# Fitting a nanobody to a tail assembly chaperone

The target, a bacterial tail assembly chaperone: MTGPVYLTIGGKERKLRYDINAAADMEELMGGKSLLYVLSNPMAAGFSAIRILLWGGLKQAEKGLTLQRVGLMMQEYMESGGSVESLAAKIGDAVRKSKIMGEETTEETVESGDLGNGQ

The starting nanobody: QVQLVETGGGLVQAGGSLRLSCAASGNISSIDIMGWYRQAPGKQRELVAAILRNGKSVYADSVQGRFTISRDNAKNAVYLQMNSLTPEDTAVYFCNAKRLSGSSFFVGSGYWGQGTQVTVSS

Folding the sequences together gives this model.
């Protein structure tokens, strides 16, 4: 496991890290859509989704953080030369490093064919 | 880079089945998510199903219960079993492979295959 991902936003360097509670909170705010679904569906990846994802990753270190405040941080970030793309890159890196979508698969744990019942 | 080759498309009667295959080659160690997308004439490309290296998967609502995505990590291949097909499933189906980092992951990102036509006749 590598160290935390950091993002300079809202005037300081902030830790971006996901845990299971953040994943559950984000999924609830996204209408029950799983994180994998949101990350795989470009039609779901608007400003609302990016703000929710950024909030979920920042809130472990930034107590009391609201979506409205994250929106303001995003606005300042872009006014200072940042981009939605660079935010998305940091989010993706942090999600990958946190392993909140599951452990990496070994050949023993992934069979060819059907994945079973779903759910 | 990553090259994706789709096979398995074709013409099938409504109610029938097809199995699509996508083989990945090149710098595949960078890939986190593989998936299938489709585009019908006059429509935007839409997600059909996606799968992580560990086998966890998601489906579009329109195909849930009829389609099954699967992955063979040793062969770097992903498959889509399509059952109970209807004419509304007619589209070009594209394989996609993406990494969860870099600037492109929200903007129709990753590597794409050439597409394979699926036509479902009534």
């Amino acid at each position: 496991m590598t160290g935390p991902v950091y993002l300079t936003i809202g005037g300081k360097e902030r830790k971006l890290r996901y845990d299971i509670n953040a994943a559950a909170d984000m999924e609830e705010l996204m209408g029950g859509k799983s994180l994998l679904y949101v990350l795989s569906n470009p039609m779901a990846a608007g400003f609302s989704a990016i703000r929710i994802l950024l909030w979920g990753g920042l809130k472990q270190a930034e107590k009391g953080l609201t979506l409205q405040r994250v929106g303001l941080m995003m606005q300042e970030y872009m006014e200072s030369g940042g981009s939605v793309e660079s935010l998305a890159a940091k989010i993706g890196d942090a999600v990958r490093k946190s392993k909140i979508m599951g452990e990496e698969t070994t050949e023993e744990t992934v069979e060819s064919g059907d994945l079973g019942n779903g759910q | 880079q990553v090259q994706l080759v789709e096979t398995g498309g074709g013409l099938v009667q409504a109610g029938g089945s097809l199995r699509l295959s996508c083989a990945a080659s090149g710098n595949i160690s960078s890939i986190d998510i593989m998936g299938w997308y489709r585009q019908a004439p006059g429509k935007q490309r839409e997600l059909v199903a996606a799968i992580l290296r560990n086998g966890k998967s998601v489906y579009a609502d329109s195909v849930q219960g009829r389609f099954t995505i699967s992955r063979d990590n040793a062969k770097n291949a992903v498959y889509l079993q399509m059952n109970s097909l209807t004419p509304e499933d007619t589209a070009v189906y594209f394989c996609n492979a993406k990494r969860l980092s870099g600037s492109s992951f929200f903007v129709g990102s990753g590597y794409w295959g050439q597409g394979t036509q699926v036509t479902v006749s009534s």

Numbering runs sequentially along each chain, with no antibody scheme. Every structure and outcome here comes from a prediction model, and real binding may differ.

The site is a largely hydrophobic helical surface. At the start, the binder's CDR3 residues F105 and F106 lie among the target's L39, I50, L53 and A88. Binder I33, L52 and V58 gather around target L36, while binder D32 and D61 form salt bridges with target R96 and K33.

## Round 1

Given I33->F, G55->T and F105->W, the model expects diminished binding. The binder repositions, with F33 reaching target L39 as well as L36. W105 gains target I50, L53 and I91 and a hydrogen bond to the backbone of A88, while T55 finds no lasting partner. These richer contacts don't explain the decline, and the starting design stays.

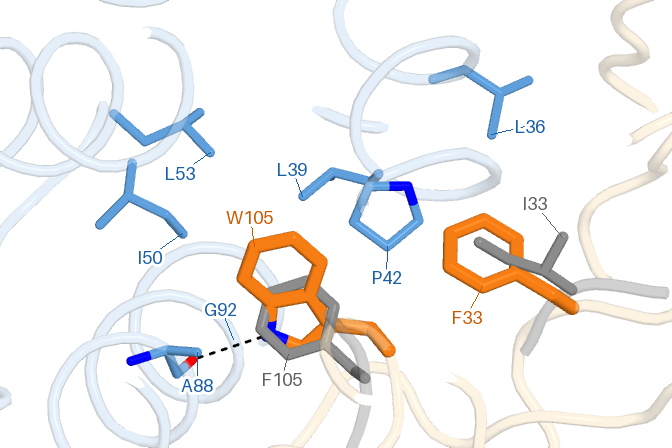
F105->W and I33->F near target L36, L39 and A88, with old side chains gray, new ones orange and target residues blue. Here and below, any dashes link polar atoms that lie close in one sampled model; the text follows the consensus of the predictions, so the two can differ.

## Round 2

S30->G and V58->T presumably make a binder superior to the starting design. In CDR1, G30 now brushes target R96. In CDR2, T58 rests against target L36 and Y37 just as the similarly shaped valine did. The binder settles differently and its L100 leaves target L39, but nothing here clearly explains the gain. Both swaps carry forward.

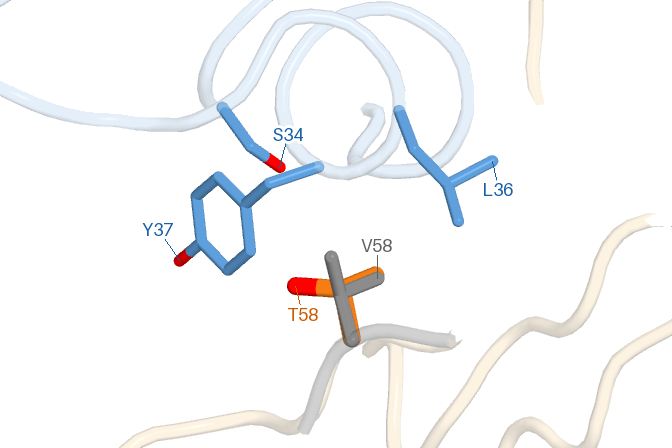
V58->T beside target S34, L36 and Y37.

## Round 3

Next to the best design so far, the variant with G30->Q, S57->N and S104->D is predicted to bind about equally well. Q30 loses glycine's faint touch on target R96, N57 grazes target L36 as serine did, and D104 stays free. Such peripheral positions probably have room for polar substitutions. None is kept.

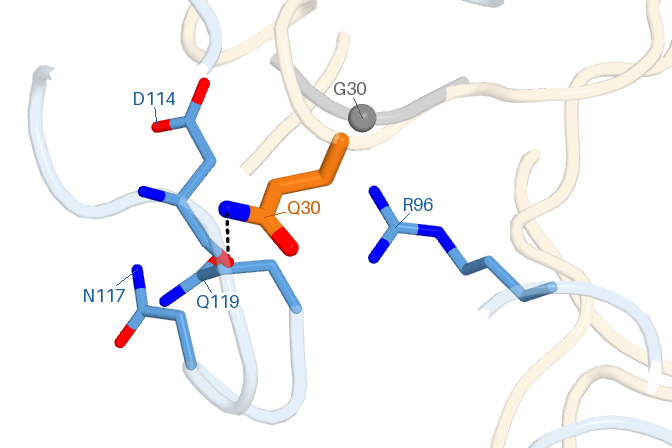
G30->Q, shown with target R96, D114, N117 and Q119.

## Round 4

Given F105->W alone, the model expects improved binding. Phenylalanine already lay against target L39, L53, A88 and I91. Tryptophan adds I50 and a hydrogen bond to the backbone of A88. Its larger ring probably fills the hydrophobic pocket better while supplying an NH donor that phenylalanine lacks. As the binder adjusts, its L100 regains target L39 and its S103 meets target E85.

W105 is kept. Round 1's loss therefore likely came from the accompanying swaps or the different background.

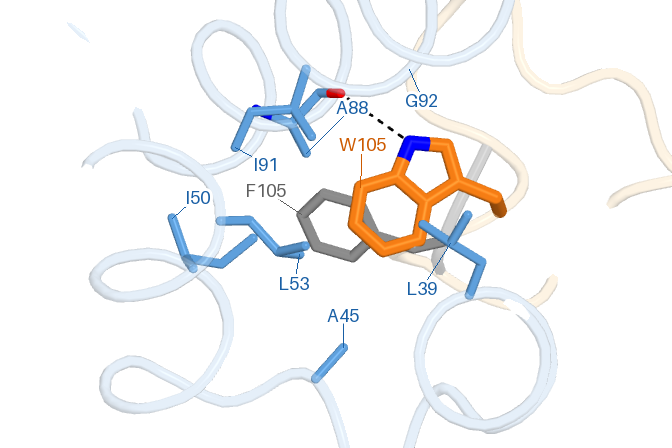
F105->W among target L39, I50, L53, A88 and I91.

## Round 5

N54->K with F106->L presumably leaves the binder inferior to the best design so far. N54 hydrogen-bonded to the backbone of target M101 and G102, whereas K54 turns to E103. The smaller L106 holds target I50, V84 and A88 but lets go of A45 and E85. Lost loop bonds or thinner hydrophobic coverage could be responsible, and both swaps are dropped.

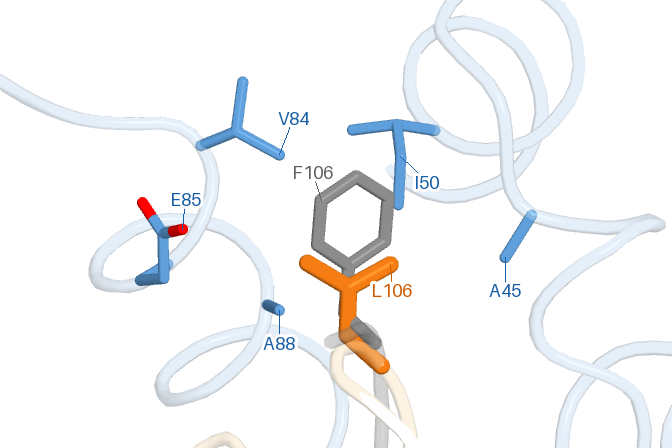
F106->L among target A45, I50, V84, E85 and A88.

## Round 6

Compared with the best design so far, the N54->S and W105->F variant is predicted to bind worse. The shorter S54 only skims the target loop that asparagine bonded to. F105 keeps the hydrophobic neighbors but cannot bond to the backbone of target A88. That fits round 4, though serine may share the cost. Neither swap stays.

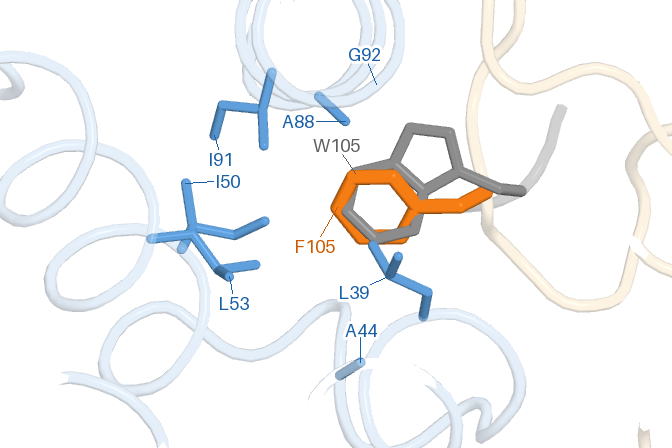
W105->F among target L39, I50, L53, A88 and I91.

## Round 7

Given L52->S, the model expects essentially unaltered binding. Serine still touches target L36 and M101, so leucine's bulk seems dispensable in this part of CDR2. Binder N54 loses its bond to target M101, but neighboring R53 forms a backbone bond there, perhaps compensating. L52 remains.

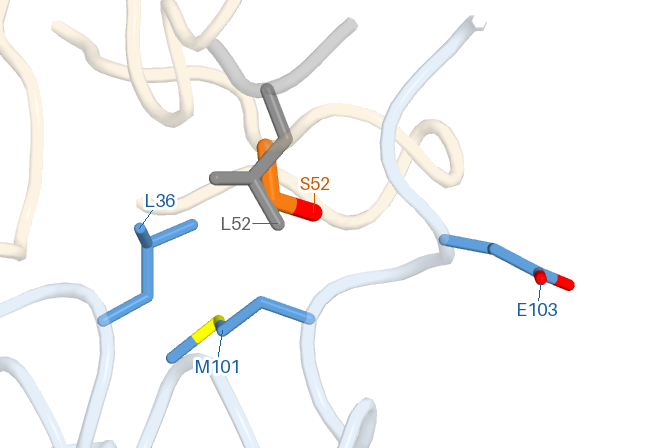
L52->S beside target L36, M101 and E103.

## Round 8

I33->L and L52->R presumably make the binder far inferior to the best design so far. Residue 33 moves from target L36 to S40, while R52 stays against L36 and bonds to the backbone of M101. In the altered arrangement, binder D32 loses its salt bridge to target R96, and binder L100 leaves target L39 and G92. Either the changed branching at 33 or the long, charged arginine may unseat the loops. Both are discarded.

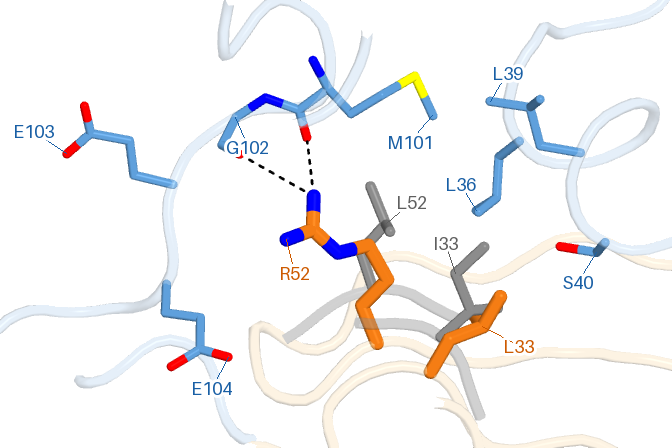
L52->R and I33->L near target L36, L39, S40 and M101.

## Round 9

Against the best design so far, the D32->Q and V107->I variant has about the same predicted binding. Neutral Q32 gives up the salt bridge to target R96 and lies against E104. I107 makes fuller contact with target E85 than valine did, and binder S103 hydrogen-bonds to that glutamate. These gains may offset the missing bridge. Neither swap is adopted.

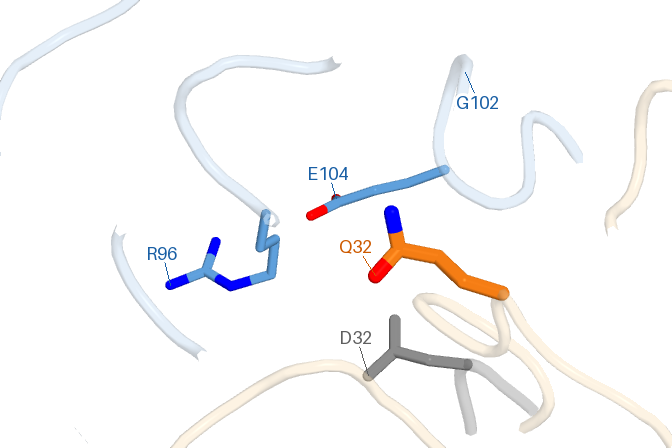
D32->Q near target R96, G102 and E104.

## Round 10

Given I51->L and G108->P, the model expects greatly diminished binding. Residue 51 has no consistent target contact in either form. Glycine 108 only grazed target P42, while proline leans on M43, and binder W105 loses target I50. These modest changes don't account for the drop. Proline may constrain CDR3, or L51 may disturb the nanobody's core. Both are left behind.

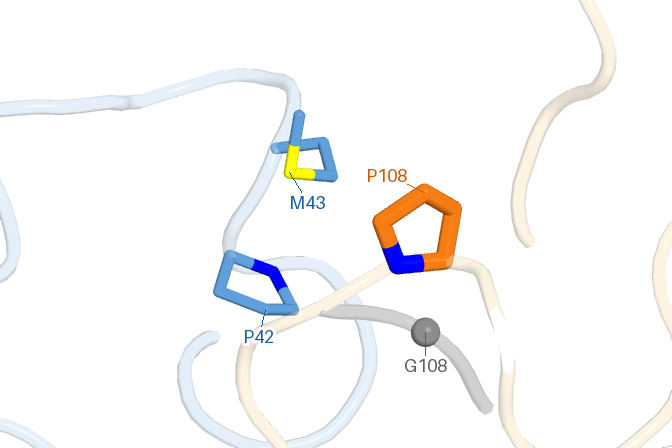
G108->P beside target P42 and M43.

## Round 11

L52->D with T58->V presumably puts the binder on par with the best design so far. D52 retains target L36 and M101, and V58 retains target L36 and Y37. Position 52 apparently accepts even a short acid. Restoring valine has no evident cost in this pairing, leaving threonine's part in round 2 uncertain. L52 and T58 stay.

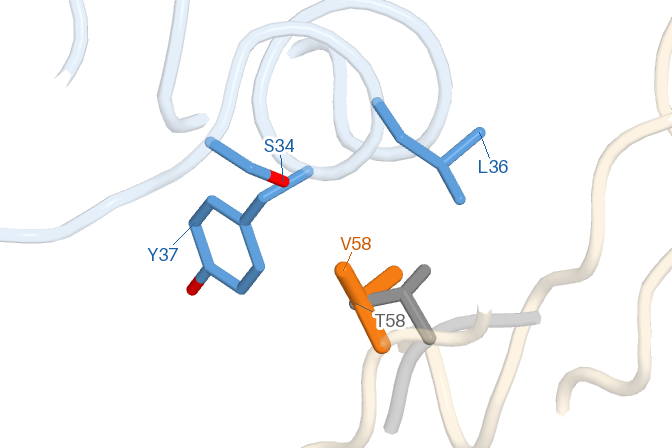
T58->V beside target S34, L36 and Y37.

## Round 12

Next to the best design so far, the variant with L100->H, S101->I and V107->F is predicted to bind far worse. L100 lay against target L39, G92 and R96, but histidine has no stable contact. I101, once a serine skimming target D93, now meets L36, L39 and G92. F107 turns from target E85 to P42.

Binder D32 and I33 also lose their partners, target R96 and L36. A more polar residue at 100 and extra bulk nearby plausibly rearrange CDR3. All three swaps are dropped.

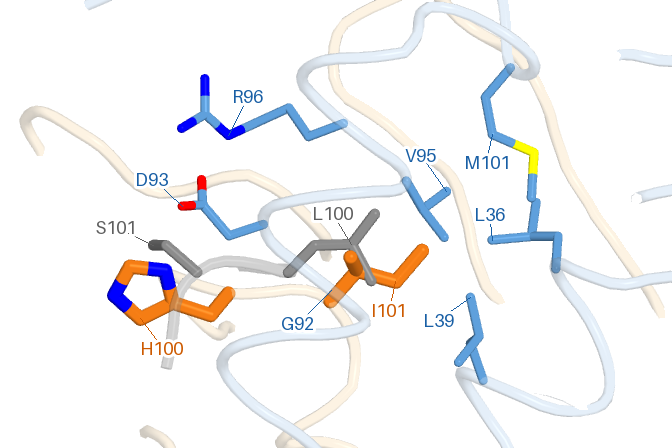
L100->H and S101->I near target L36, L39, G92 and R96.

## Round 13

Given L52->I, the model expects roughly unaltered binding. Isoleucine, equally large and hydrophobic, keeps leucine's contacts with target L36 and M101. Elsewhere, binder V107 closes on target E85 while binder W105 loses target I50. Position 52 again looks tolerant, and leucine stays.

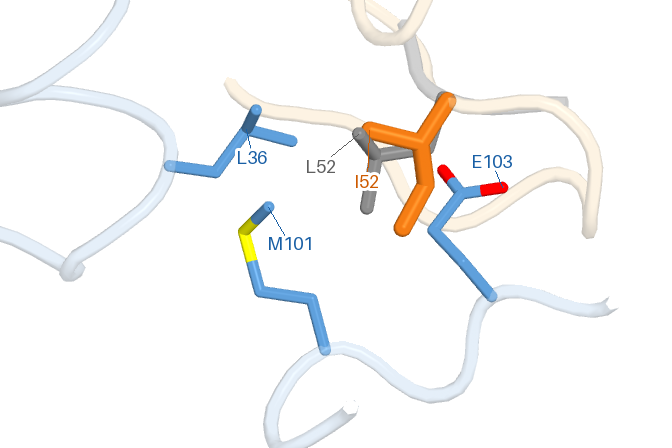
L52->I beside target L36, M101 and E103.

## Round 14

D32->E and Y59->S presumably yield a binder inferior to the best design so far. Glutamate keeps the charge but loses the salt bridge, only brushing target R96 and E103. S59 grazes target Y37 as tyrosine did. The longer acid may fit poorly, but round 9 lost that bridge without a net cost, so removing the binder's tyrosine could matter too. Neither swap is kept.

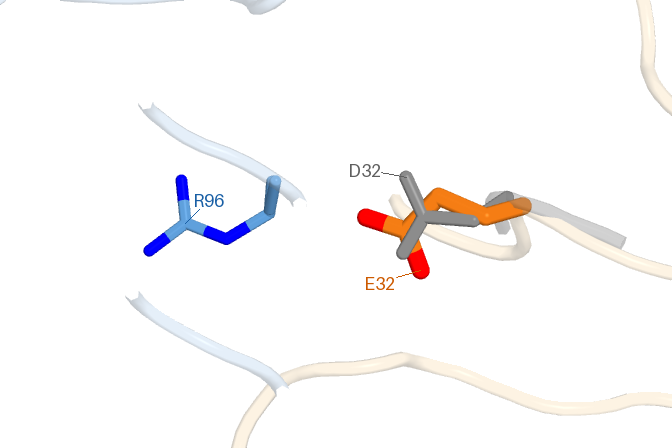
D32->E near target R96.

## Round 15

Compared with the best design so far, the variant with L52->I, S103->A and S109->G is predicted to bind better. I52 adds target E103 to L36 and M101. A103 rests against target E85 as serine did, and G109 newly brushes target L115. Since L52->I alone was neutral, the smaller CDR3 residues or the combination probably help, perhaps by letting the loop settle more easily. All three are kept.

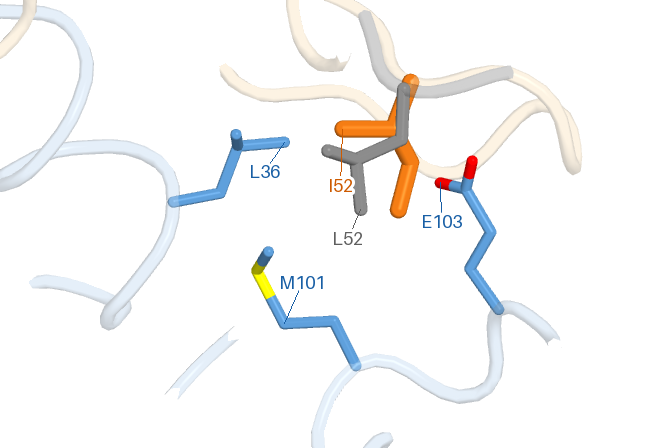
L52->I shown with target L36, M101 and E103.

## What this target wants

Round 15 gives the best design overall, carrying S30->G, L52->I, V58->T, S103->A, F105->W and S109->G. Its interface is confidently modelled, and its predicted binding is far better than the start's.

The final nanobody: QVQLVETGGGLVQAGGSLRLSCAASGNISGIDIMGWYRQAPGKQRELVAAIIRNGKSTYADSVQGRFTISRDNAKNAVYLQMNSLTPEDTAVYFCNAKRLSGASWFVGGGYWGQGTQVTVSS

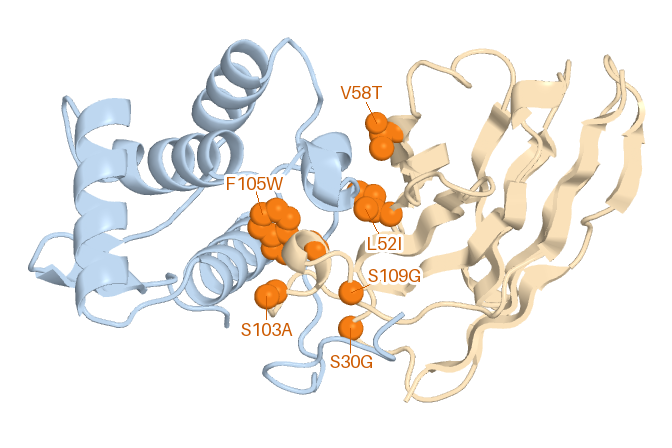
The whole final complex, with the target pale blue, the binder pale orange and side chains that differ from the start as orange spheres.

The predictions most clearly favor tryptophan at binder position 105, filling the pocket of target L39, I50, L53 and I91 and bonding to the backbone of A88. They also favor keeping aromatic F106 beside it, aliphatic L100 against target L39 and G92, and I33 on target L36, though those three were only changed alongside other swaps.

Around that core, the favored binder has short acids at 32 and 61 for target R96 and K33, and asparagine at 54 for the backbone of target M101 and G102. Binder R99 and G110 through W112 engage the target's tail, from D114 to Q119. Small residues suit binder positions 103 and 109, while 52 accepts leucine, isoleucine, serine or aspartate.

The predictions most strongly disfavor three combinations in the binder: L33 with R52, L51 with P108, and H100 with I101 and F107. Each gains new contacts yet fares far worse, so an added contact seems worthwhile only when the loops' existing fit survives.